The target was a bacterial ATP synthase epsilon chain.

Target sequence: MSTDSPSHMNLKLLLPTEVLLEQPVTKIIAEAENGEFCLLPRHIDFVAALVPGILSFITEDGEERFAAIDRGILVKCGPDVSISAFQGIAGTHIDTLQALIDERFTVMDEHERKARSALARLEASTLRGFLNLEEPHG

Starting antibody Fv, with each chain numbered sequentially: VH: QVQLVQSGAEVKKPGASVKVSCKAFGYNLTQDRVHWVRQAPGQGLEWVGWINFDNGKTNYAQKFQGRVTMTRDTSISTAYMELSRLRSDDTAVYYCARGDEYKYILDIWGQGTMVTVSS VL: DIQMTQSPSSVSASVGDRVTIACRASESIANFVNWYQQRPGKAPQLLIYAASNLQSGVPSRFSGSGSGTDFTLTINSLQPEDFATYYCQQVFKIPSTFGGGTKLEIK

Co-folded model of the target and the binder:
Amino acid sequence: MSTDSPSHMNLKLLLPTEVLLEQPVTKIIAEAENGEFCLLPRHIDFVAALVPGILSFITEDGEERFAAIDRGILVKCGPDVSISAFQGIAGTHIDTLQALIDERFTVMDEHERKARSALARLEASTLRGFLNLEEPHG
Amino acid sequence: QVQLVQSGAEVKKPGASVKVSCKAFGYNLTQDRVHWVRQAPGQGLEWVGWINFDNGKTNYAQKFQGRVTMTRDTSISTAYMELSRLRSDDTAVYYCARGDEYKYILDIWGQGTMVTVSS
Amino acid sequence: DIQMTQSPSSVSASVGDRVTIACRASESIANFVNWYQQRPGKAPQLLIYAASNLQSGVPSRFSGSGSGTDFTLTINSLQPEDFATYYCQQVFKIPSTFGGGTKLEIK
């Protein structure tokens, strides 16, 4: 019997033709239409429509990694986080990924500026409030 | 086609060191980890560690900590594993493998390097 | 360290048979198990990742299933080239560990 609170999320990024990534992570940062948001293992179940941008995540061993994604849907069900996107490219060099987003996925630089600054602004307060509903019940 | 080509077989005495190379062809390793896995004769696979080819960071299985050193030369797309203070139970085939760190798979393997440690 | 226990250690089978190989983790590892095939004298080759995803280029007669602690690799309609040793690998926690292997021999 296990009663453990999740210490990780199982991140899976699906493209029409392949699984781009699947691994345990401790933190996910992605961008929806109304701003950047952050998922942690204890976050309640959640759904977001993603815009073209950079997905970033922290691995179990503490490394930050990135992928560029086109529009998609993110679904968190318990520890499982699934992203289904039209296109995506994995890589460790954020400048390379941003160039690919600009060239192939999106109309402009606005998403990059928002992604890089969003945590400090908390403009996604509705989304953040939604993200923080996993606080203890009771 | 992506290939990993390893250096040739080595025969060493106990107490010596061995350095095995692993060169990539048709692919730049700069965004991957190179894993090292060994297999003693007639035995299973044992993970030794990895090196991040981009930044040189390493992670070693505790069993090898203090005896193994992994390095790389980015200009020639080559990773190295050096194992020191060799013992007879270090006799094994040593494989390098490319680690896809987005799916945690070892999808391209070198041909293996036999290291024999005998008195 | 997470121990991976494979069974059986060897199996004899004929061309056309269905074979199932099991792998058990010493603690829950979600679905973070890979399967490799190693032909005699060759390096291992990836077959299945994340318990059930078929690697590109691997024949569809191979399949994987399981989650938590219990995982299986199934080979449907065994072919002559499938006689090899098979290894599971957990990739949930460092150090990554392999099962002891299952040798599949022709009957």
């Amino acid at each position: 019997m296990s009663t453990d609170s999740p210490s990780h999320m199982n991140l899976k990024l699906l493209l029409p033709t392949e699984v781009l990534l699947e691994q345990p992570v401790t933190k996910i940062i992605a961008e929806a239409e109304n701003g950047e948001f952050c998922l942690l293992p204890r976050h309640i179940d959640f759904v977001a429509a993603l815009v073209p941008g950079i997905l970033s995540f922290i691995t179990e061993d503490g490394e930050e990694r990135f992928a560029a994604i086109d529009r998609g849907i993110l679904v968190k069900c318990g520890p499982d986080v699934s992203i289904s996107a039209f296109q995506g490219i994995a890589g460790t060099h954020i400048d390379t990924l941003q160039a690919l987003i600009d060239e192939r996925f999106t109309v402009m630089d606005e998403h990059e500026r928002k992604a890089r600054s969003a945590l400090a602004r908390l403009e996604a307060s509705t989304l953040r409030g939604f993200l923080n509903l996993e606080e203890p019940h009771g | 086609q992506v290939q990993l080509v390893q250096s040739g077989a080595e025969v060493k005495k106990p107490g010596a060191s061995v350095k095995v190379s692993c060169k990539a062809f048709g692919y730049n390793l700069t965004q991957d980890r190179v894993h090292w896995v060994r297999q003693a004769p007639g035995q299973g696979l044992e993970w030794v560690g990895w090196i991040n080819f981009d930044n040189g960071k390493t992670n070693y299985a505790q069993k090898f900590q203090g005896r193994v050193t992994m390095t790389r030369d980015t200009s020639i797309s080559t990773a190295y594993m050096e194992l020191s203070r060799l013992r007879s139970d270090d006799t094994a085939v040593y494989y390098c493998a490319r680690g896809d760190e987005y799916k945690y798979i070892l999808d391209i393997w070198g041909q293996g390097t036999m290291v024999t440690v005998s008195s | 360290d997470i121990q991976m226990t494979q069974s059986p250690s060897s199996v004899s089978a004929s061309v056309g048979d269905r074979v199932t190989i099991a792998c058990r983790a010493s603690e829950s590892i979600a679905n973070f198990v890979n399967w490799y095939q190693q032909r005699p004298g060759k390096a291992p080759q990836l077959l299945i990742y994340a318990a059930s995803n078929l690697q590109s280029g691997v024949p569809s007669r191979f399949s994987g299933s399981g989650s938590g602690t219990d995982f299986t690799l199934t080979i449907n309609s065994l072919q002559p080239e499938d006689f090899a040793t098979y290894y599971c690998q957990q990739v949930f926690k460092i150090p990554s560990t392999f099962g002891g292997g299952t040798k599949l021999e022709i009957k």

All structures were computer models, and effects on binding were predicted from them rather than measured.

The first variant carried VH p.Lys103Asp in CDR-H3, where the lysine lay against target Leu21. Predicted binding was greatly reduced, and no reliable bound arrangement emerged. Aspartate shortened the side chain and reversed its charge near target Glu22, and either change may have been responsible.

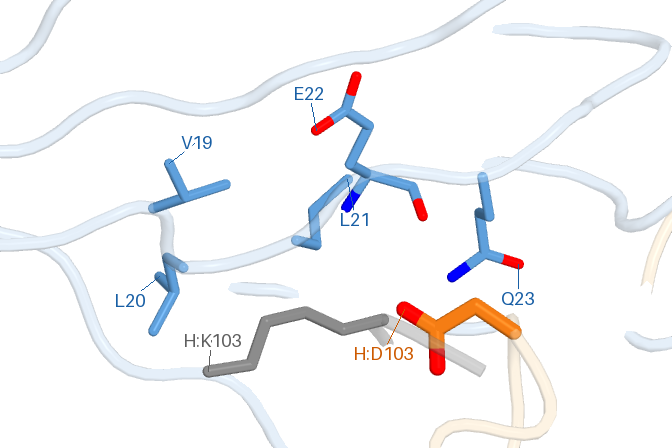
VH p.Lys103Asp is overlaid on the earlier pose beside target Val19 to Gln23, with the old side chain gray, the new one orange and target residues blue. Each close-up shows one of several predicted models, with close polar atoms joined by dashes; the text counts only contacts that most of the models share.

VL p.Tyr49His changed a framework tyrosine that only grazed target Val19. The mutation sharply reduced predicted binding and left the antibody's placement uncertain. So marginal a contact did not explain the loss, although the tyrosine may have supported neighbouring loops.

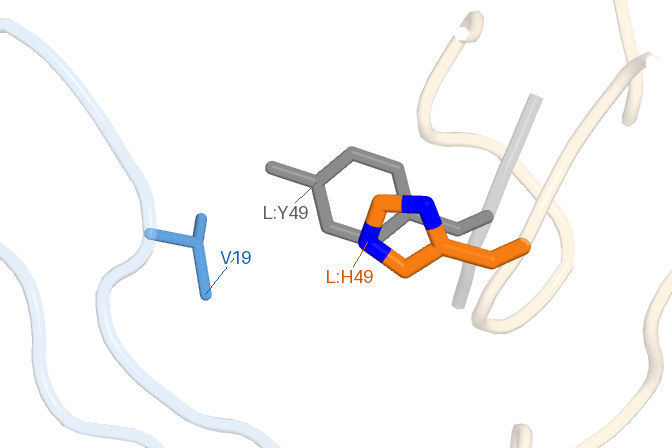
VL p.Tyr49His is shown with target Val19.

VH p.Glu101Tyr/VL p.Phe92His altered both CDR3 loops. VH Glu101 had a salt bridge to target Arg65 and backbone hydrogen bonds to target Gln23 and Arg65, while VL Phe92 rested on target His8. Predicted binding was strongly reduced, with no dependable model of the complex. Losing the charge pair was a plausible cause, but the two mutations could not be separated.

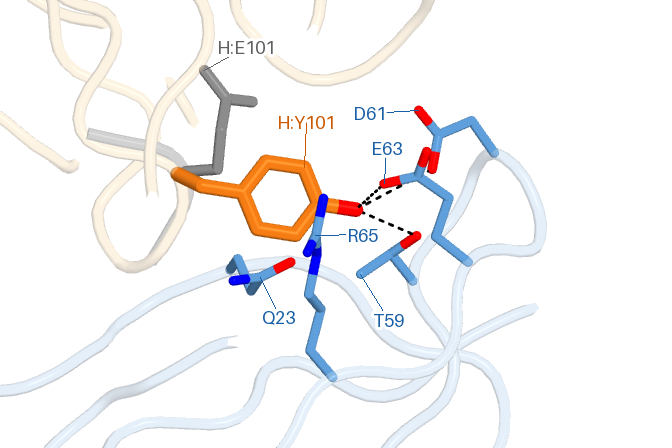
VH p.Glu101Tyr appears with target Gln23, Glu63 and Arg65.

In CDR-L2, VL p.Asn53Ser replaced an asparagine hydrogen-bonded to target Glu22. Predicted binding was reduced. The new contacts could not be assigned with confidence, but serine may have been too short to reach the carboxylate.

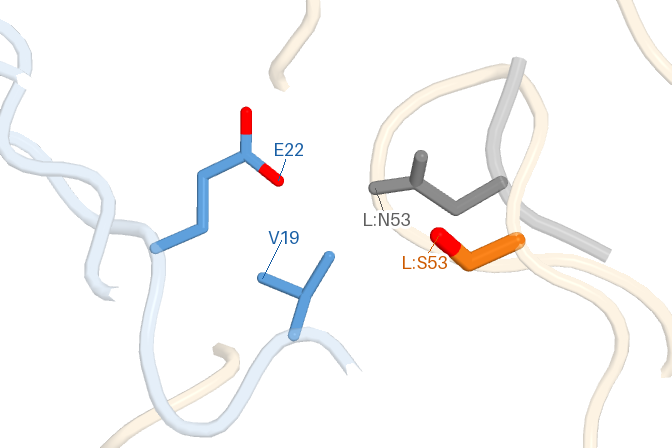
VL p.Asn53Ser is drawn with target Val19 and Glu22.

VL p.Asn31Gln lengthened a CDR-L1 side chain that also hydrogen-bonded to target Glu22. Predicted binding improved greatly, and this variant became the baseline. Glutamine kept the bond and added packing against target Asn10, suggesting that one extra methylene let the same amide chemistry fit the surface more closely.

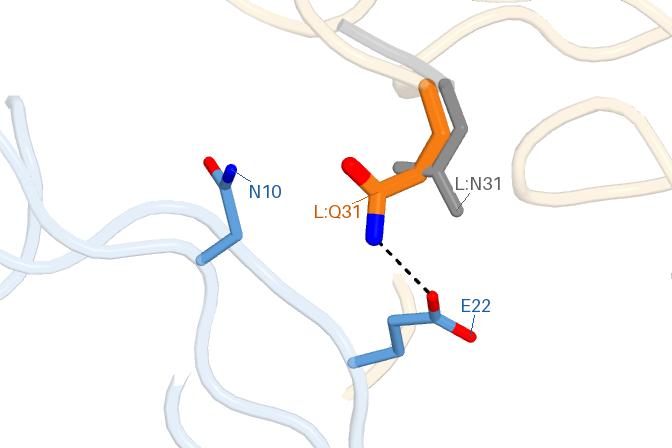
VL p.Asn31Gln is shown beside target Asn10 and Glu22.

On that baseline, VL p.Asn53Val/VL p.Phe92Trp replaced the asparagine bonded to target Glu22 and the phenylalanine now touching target His8 and Pro24. The result was a large reduction in predicted binding, without a trustworthy pose. Valine's side chain could not donate a hydrogen bond and tryptophan needed more room, so both may have contributed.

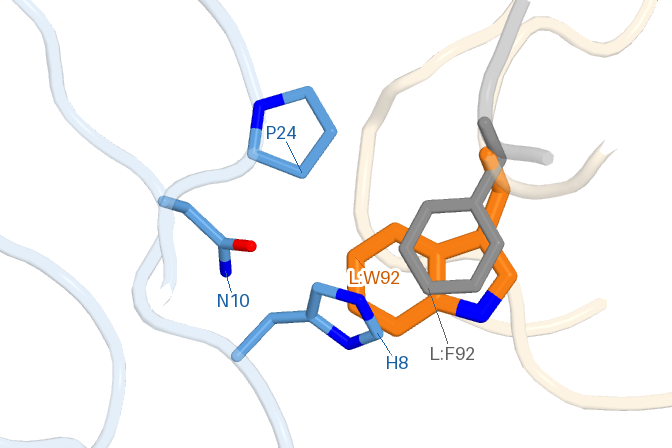
VL p.Phe92Trp appears with target His8, Asn10 and Pro24.

VH p.Gln31Asn shortened a CDR-H1 residue that brushed target Ala90, Gly91 and Thr92. Predicted binding was essentially unchanged, and the baseline kept glutamine. Asparagine settled against target Gly91 and Thr92 and hydrogen-bonded to the latter's backbone. These contacts may have only repaid the cost of displacing water.

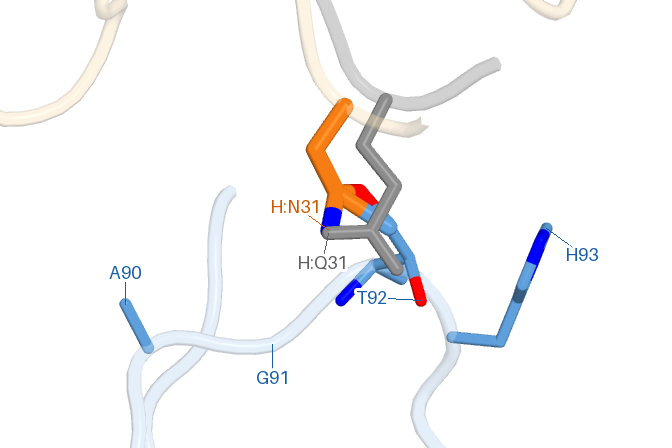
VH p.Gln31Asn is drawn with target Ala90 to His93.

VL p.Ala30Ser added a hydroxyl in CDR-L1, where alanine made only faint contact with target His8 and Asn10. This improved predicted binding and was carried forward. Serine formed a hydrogen bond to target His8, probably making use of a nearby polar partner with little added bulk.

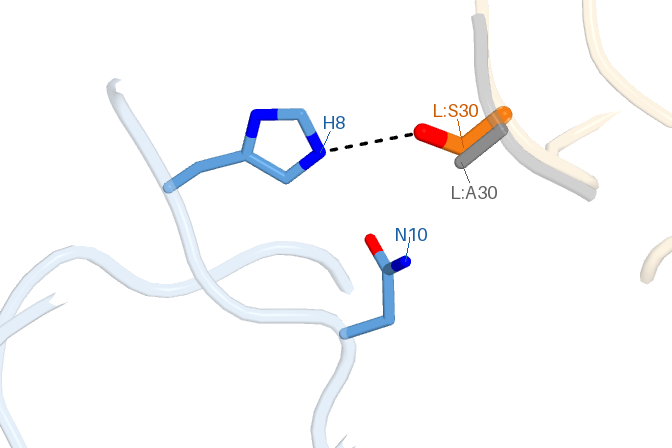
VL p.Ala30Ser is shown with target His8 and Asn10.

VH p.Tyr102Glu/VL p.Phe32Gly exchanged aromatic residues in CDR-H3 and CDR-L1. VH Tyr102 nestled among target Leu21, Phe57, Arg65, Ala90 and Gly91, paired its backbone with that of target Glu22, and hydrogen-bonded to the backbone of target Phe66. VL Phe32 covered target Asn10, Glu22, Gln23 and Pro24. Predicted binding was severely reduced, and the complex could not be modelled reliably. Removing both rings and putting a charge into a largely nonpolar site were likely causes, though their shares were unknown.

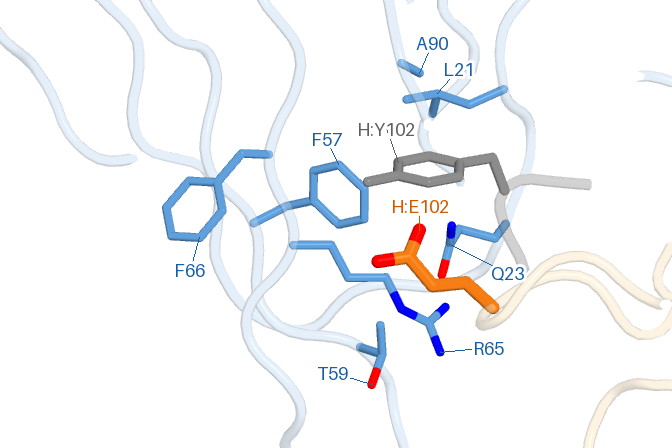
VH p.Tyr102Glu is overlaid on the earlier pose among target Leu21, Phe57, Arg65, Phe66 and Ala90.

VH p.Asp100Ser changed a CDR-H3 residue with no persistent target contact. Predicted binding was greatly reduced. Serine made no lasting contact either, but hydrogen bonds disappeared elsewhere: from the VH Glu101 backbone and VH Tyr104 to target Arg65, and from VL Ser30 to target His8. The aspartate may therefore have held the loop in shape.

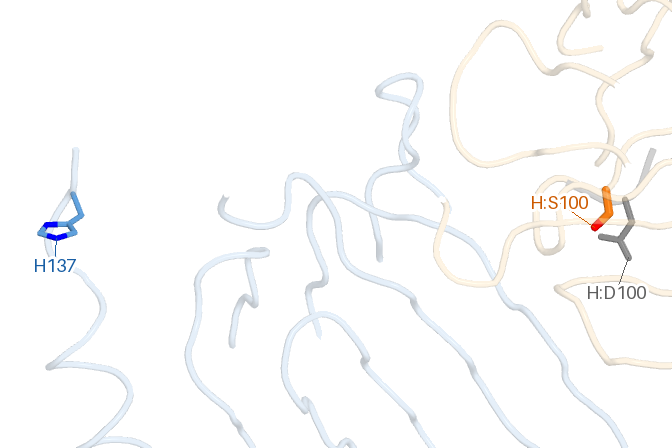
VH p.Asp100Ser appears with target His137.

VL p.Phe92Trp was then made alone, enlarging the ring that lay against target His8 and Pro24. It reduced predicted binding. Tryptophan touched only His8, and VL Ser30 lost its bond to that residue. The contacts of VH Lys103 with target Leu21 and VH Tyr104 with target Arg65 also went, while new hydrogen bonds joined VH Asn52 to target Glu63 and VH Lys103 to the target Val19 backbone. The larger ring seemed to have shifted the interface.

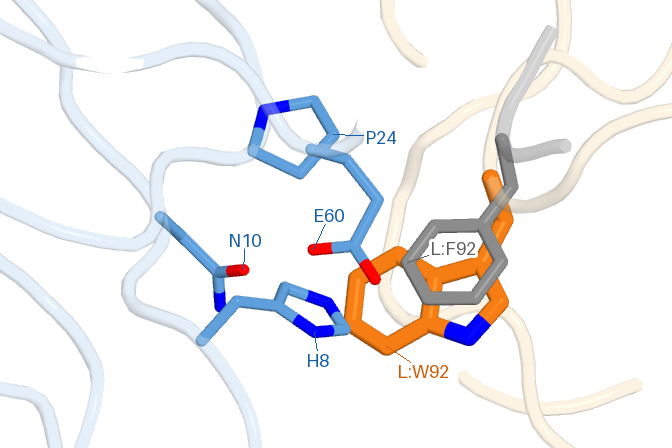
VL p.Phe92Trp is drawn with target His8, Asn10, Pro24 and Glu60.

VH p.Tyr27Phe removed the hydroxyl from a CDR-H1 residue that did not consistently touch the target. Predicted binding stayed about the same, so the baseline stood. Phenylalanine was similarly uninvolved, suggesting that the hydroxyl mattered little.

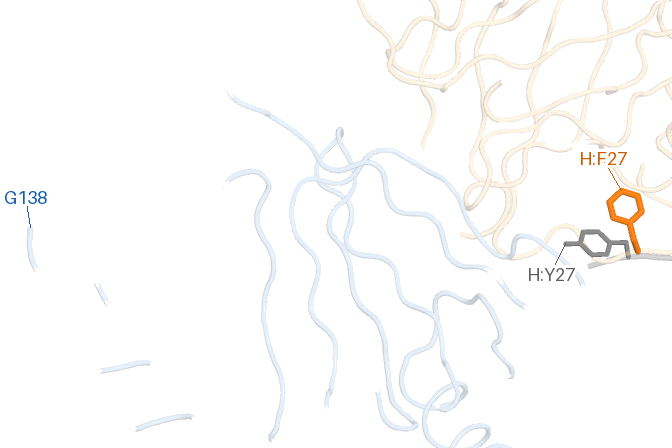
VH p.Tyr27Phe is shown with target Gly138.

VH p.Gln31Phe placed a ring where the baseline glutamine leaned on target Thr92. With predicted binding effectively unchanged, the mutation was not kept. Phenylalanine found no stable partner. Together with the asparagine variant, this suggested that the position contributed little whether or not it touched the target.

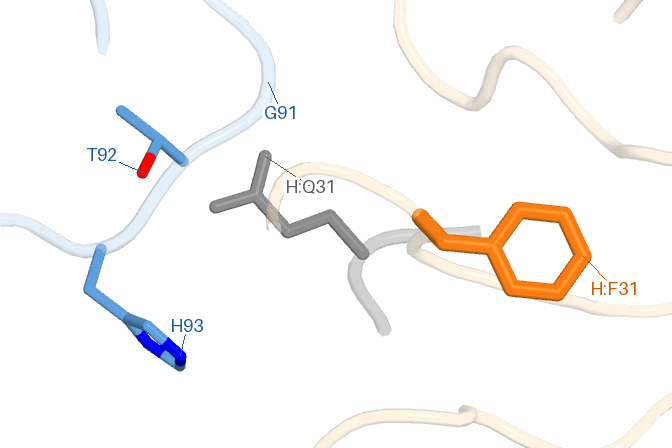
VH p.Gln31Phe appears with target Gly91, Thr92 and His93.

VL p.Ala50Arg put a long, positive side chain in CDR-L2, where alanine sat against target Glu22. Predicted binding was sharply reduced. Arginine kept the packing and formed a salt bridge with that glutamate. New polar links also joined VH Arg33 and VH Tyr104 to target Glu60, and VH Asn52 to target Glu63. However, VH Glu101 lost its backbone bond to target Arg65, VH Lys103 its packing against target Leu21, and VH Tyr104 its bond to target Gln23. Making room for arginine probably disturbed CDR-H3 more than the new bonds could offset.

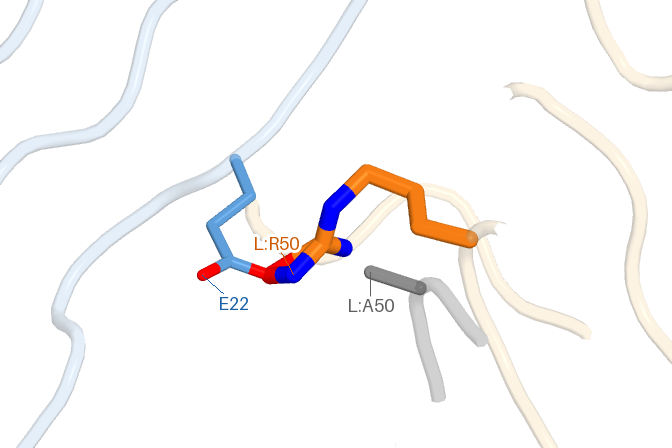
VL p.Ala50Arg is drawn beside target Glu22.

VH p.Tyr102Ala/VL p.Phe32Gly replaced the tyrosine seated by target Leu21 and Phe57 and the phenylalanine spanning target Asn10 and Glu22 to Pro24. A large reduction in predicted binding followed, and no convincing pose was found. Because alanine added no charge, loss of aromatic packing was the simplest explanation for both paired variants, although neither isolated a single ring.

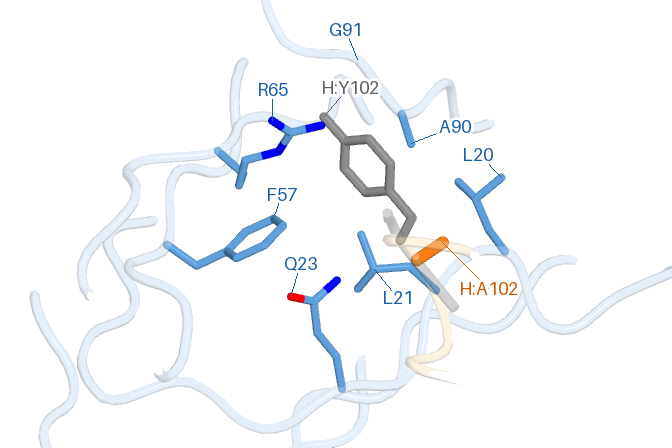
VH p.Tyr102Ala is shown among target Leu21, Phe57, Arg65, Ala90 and Gly91.

VH p.Arg98Gly/VL p.Ile94Tyr changed an arginine at the base of CDR-H3, which had no regular target contact, and a CDR-L3 isoleucine touching target Asp61. Predicted binding improved, and both mutations entered the baseline. Tyrosine still lay against Asp61, and glycine made no sustained contact. VH Lys103 gained a hydrogen bond to the target Val19 backbone, while VH Tyr104 lost its bond to target Arg65 and VL Gln31 its packing against target Asn10. These exchanges did not clearly explain the gain, and neither mutation could be credited alone.

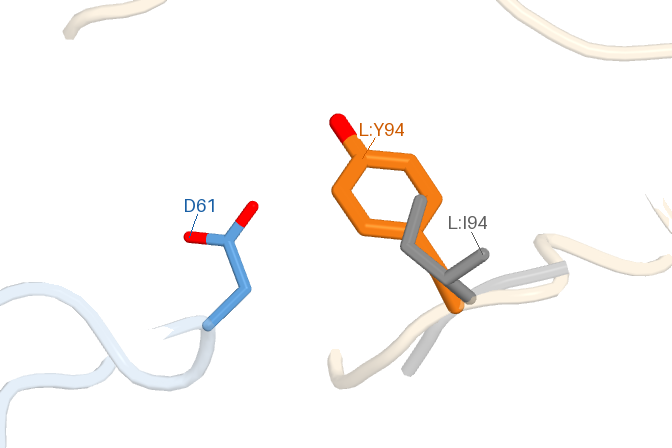
VL p.Ile94Tyr appears beside target Asp61.

VH p.Lys103Tyr replaced the lysine now bonded to the target Val19 backbone. Predicted binding was greatly reduced, and the bound geometry was uncertain. Since aspartate had also fared poorly here, the site appeared to prefer a long, flexible, positive side chain.

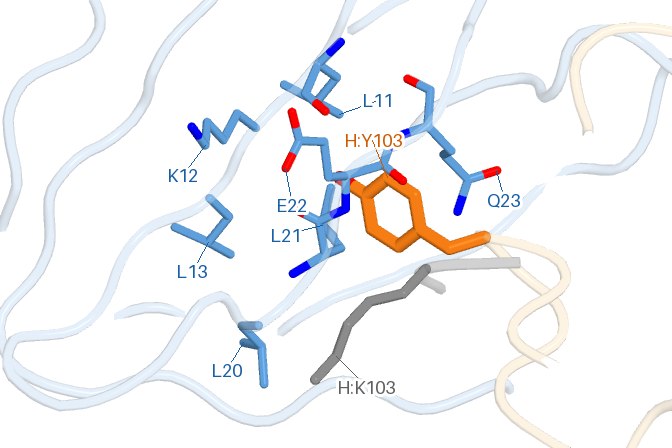
VH p.Lys103Tyr is overlaid on the earlier pose near target Leu11 to Leu13 and Leu20 to Gln23.

The best design overall carried VH p.Arg98Gly/VL p.Ala30Ser/VL p.Asn31Gln/VL p.Ile94Tyr. Its predicted binding was greatly improved over the start, and its interface was modelled with confidence.

Final sequence: VH: QVQLVQSGAEVKKPGASVKVSCKAFGYNLTQDRVHWVRQAPGQGLEWVGWINFDNGKTNYAQKFQGRVTMTRDTSISTAYMELSRLRSDDTAVYYCAGGDEYKYILDIWGQGTMVTVSS VL: DIQMTQSPSSVSASVGDRVTIACRASESISQFVNWYQQRPGKAPQLLIYAASNLQSGVPSRFSGSGSGTDFTLTINSLQPEDFATYYCQQVFKYPSTFGGGTKLEIK

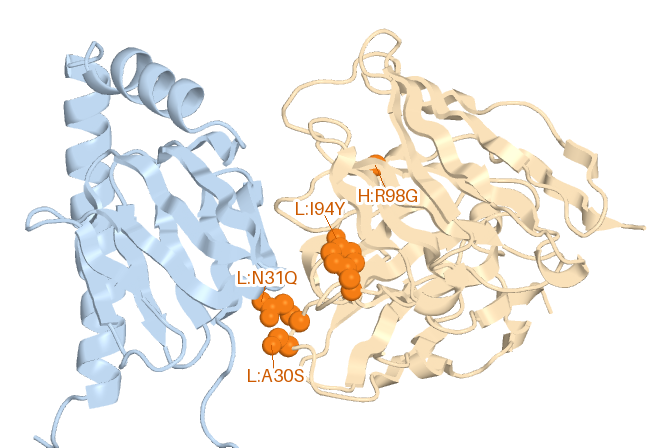
The whole final complex is shown with the target pale blue, the binder pale orange and side chains that differ from the start as orange spheres.

Overall, the predictions favored a binder that laid CDR-H3 along the target strand from Val19 to Pro24. Aromatic residues supplied much of the packing: VH Tyr102 by target Leu21 and Phe57, and VH Tyr104 and VL Phe32 over target Gln23 and Pro24. Complementary charges flanked them, with VH Glu101 meeting target Arg65 and VH Arg33 meeting target Asp61 and Glu63. Lysine was preferred at VH 103, as was aspartate at VH 100, the latter probably for loop support.

Around target Glu22, the models favored amides of suitable reach, VL Gln31 and VL Asn53, beside a small VL Ala50. Target His8 was best served by the hydroxyl of VL Ser30 and the ring of VL Phe92. VH Gly98 and VL Tyr94 were supported only as a pair, while VH 27 and VH 31 tolerated the changes tried. The predictions argued against removing the VH Tyr102 and VL Phe32 rings together, swapping VL Tyr49 for histidine, or adding bulk at VL 50 or VL 92, even when new polar contacts appeared.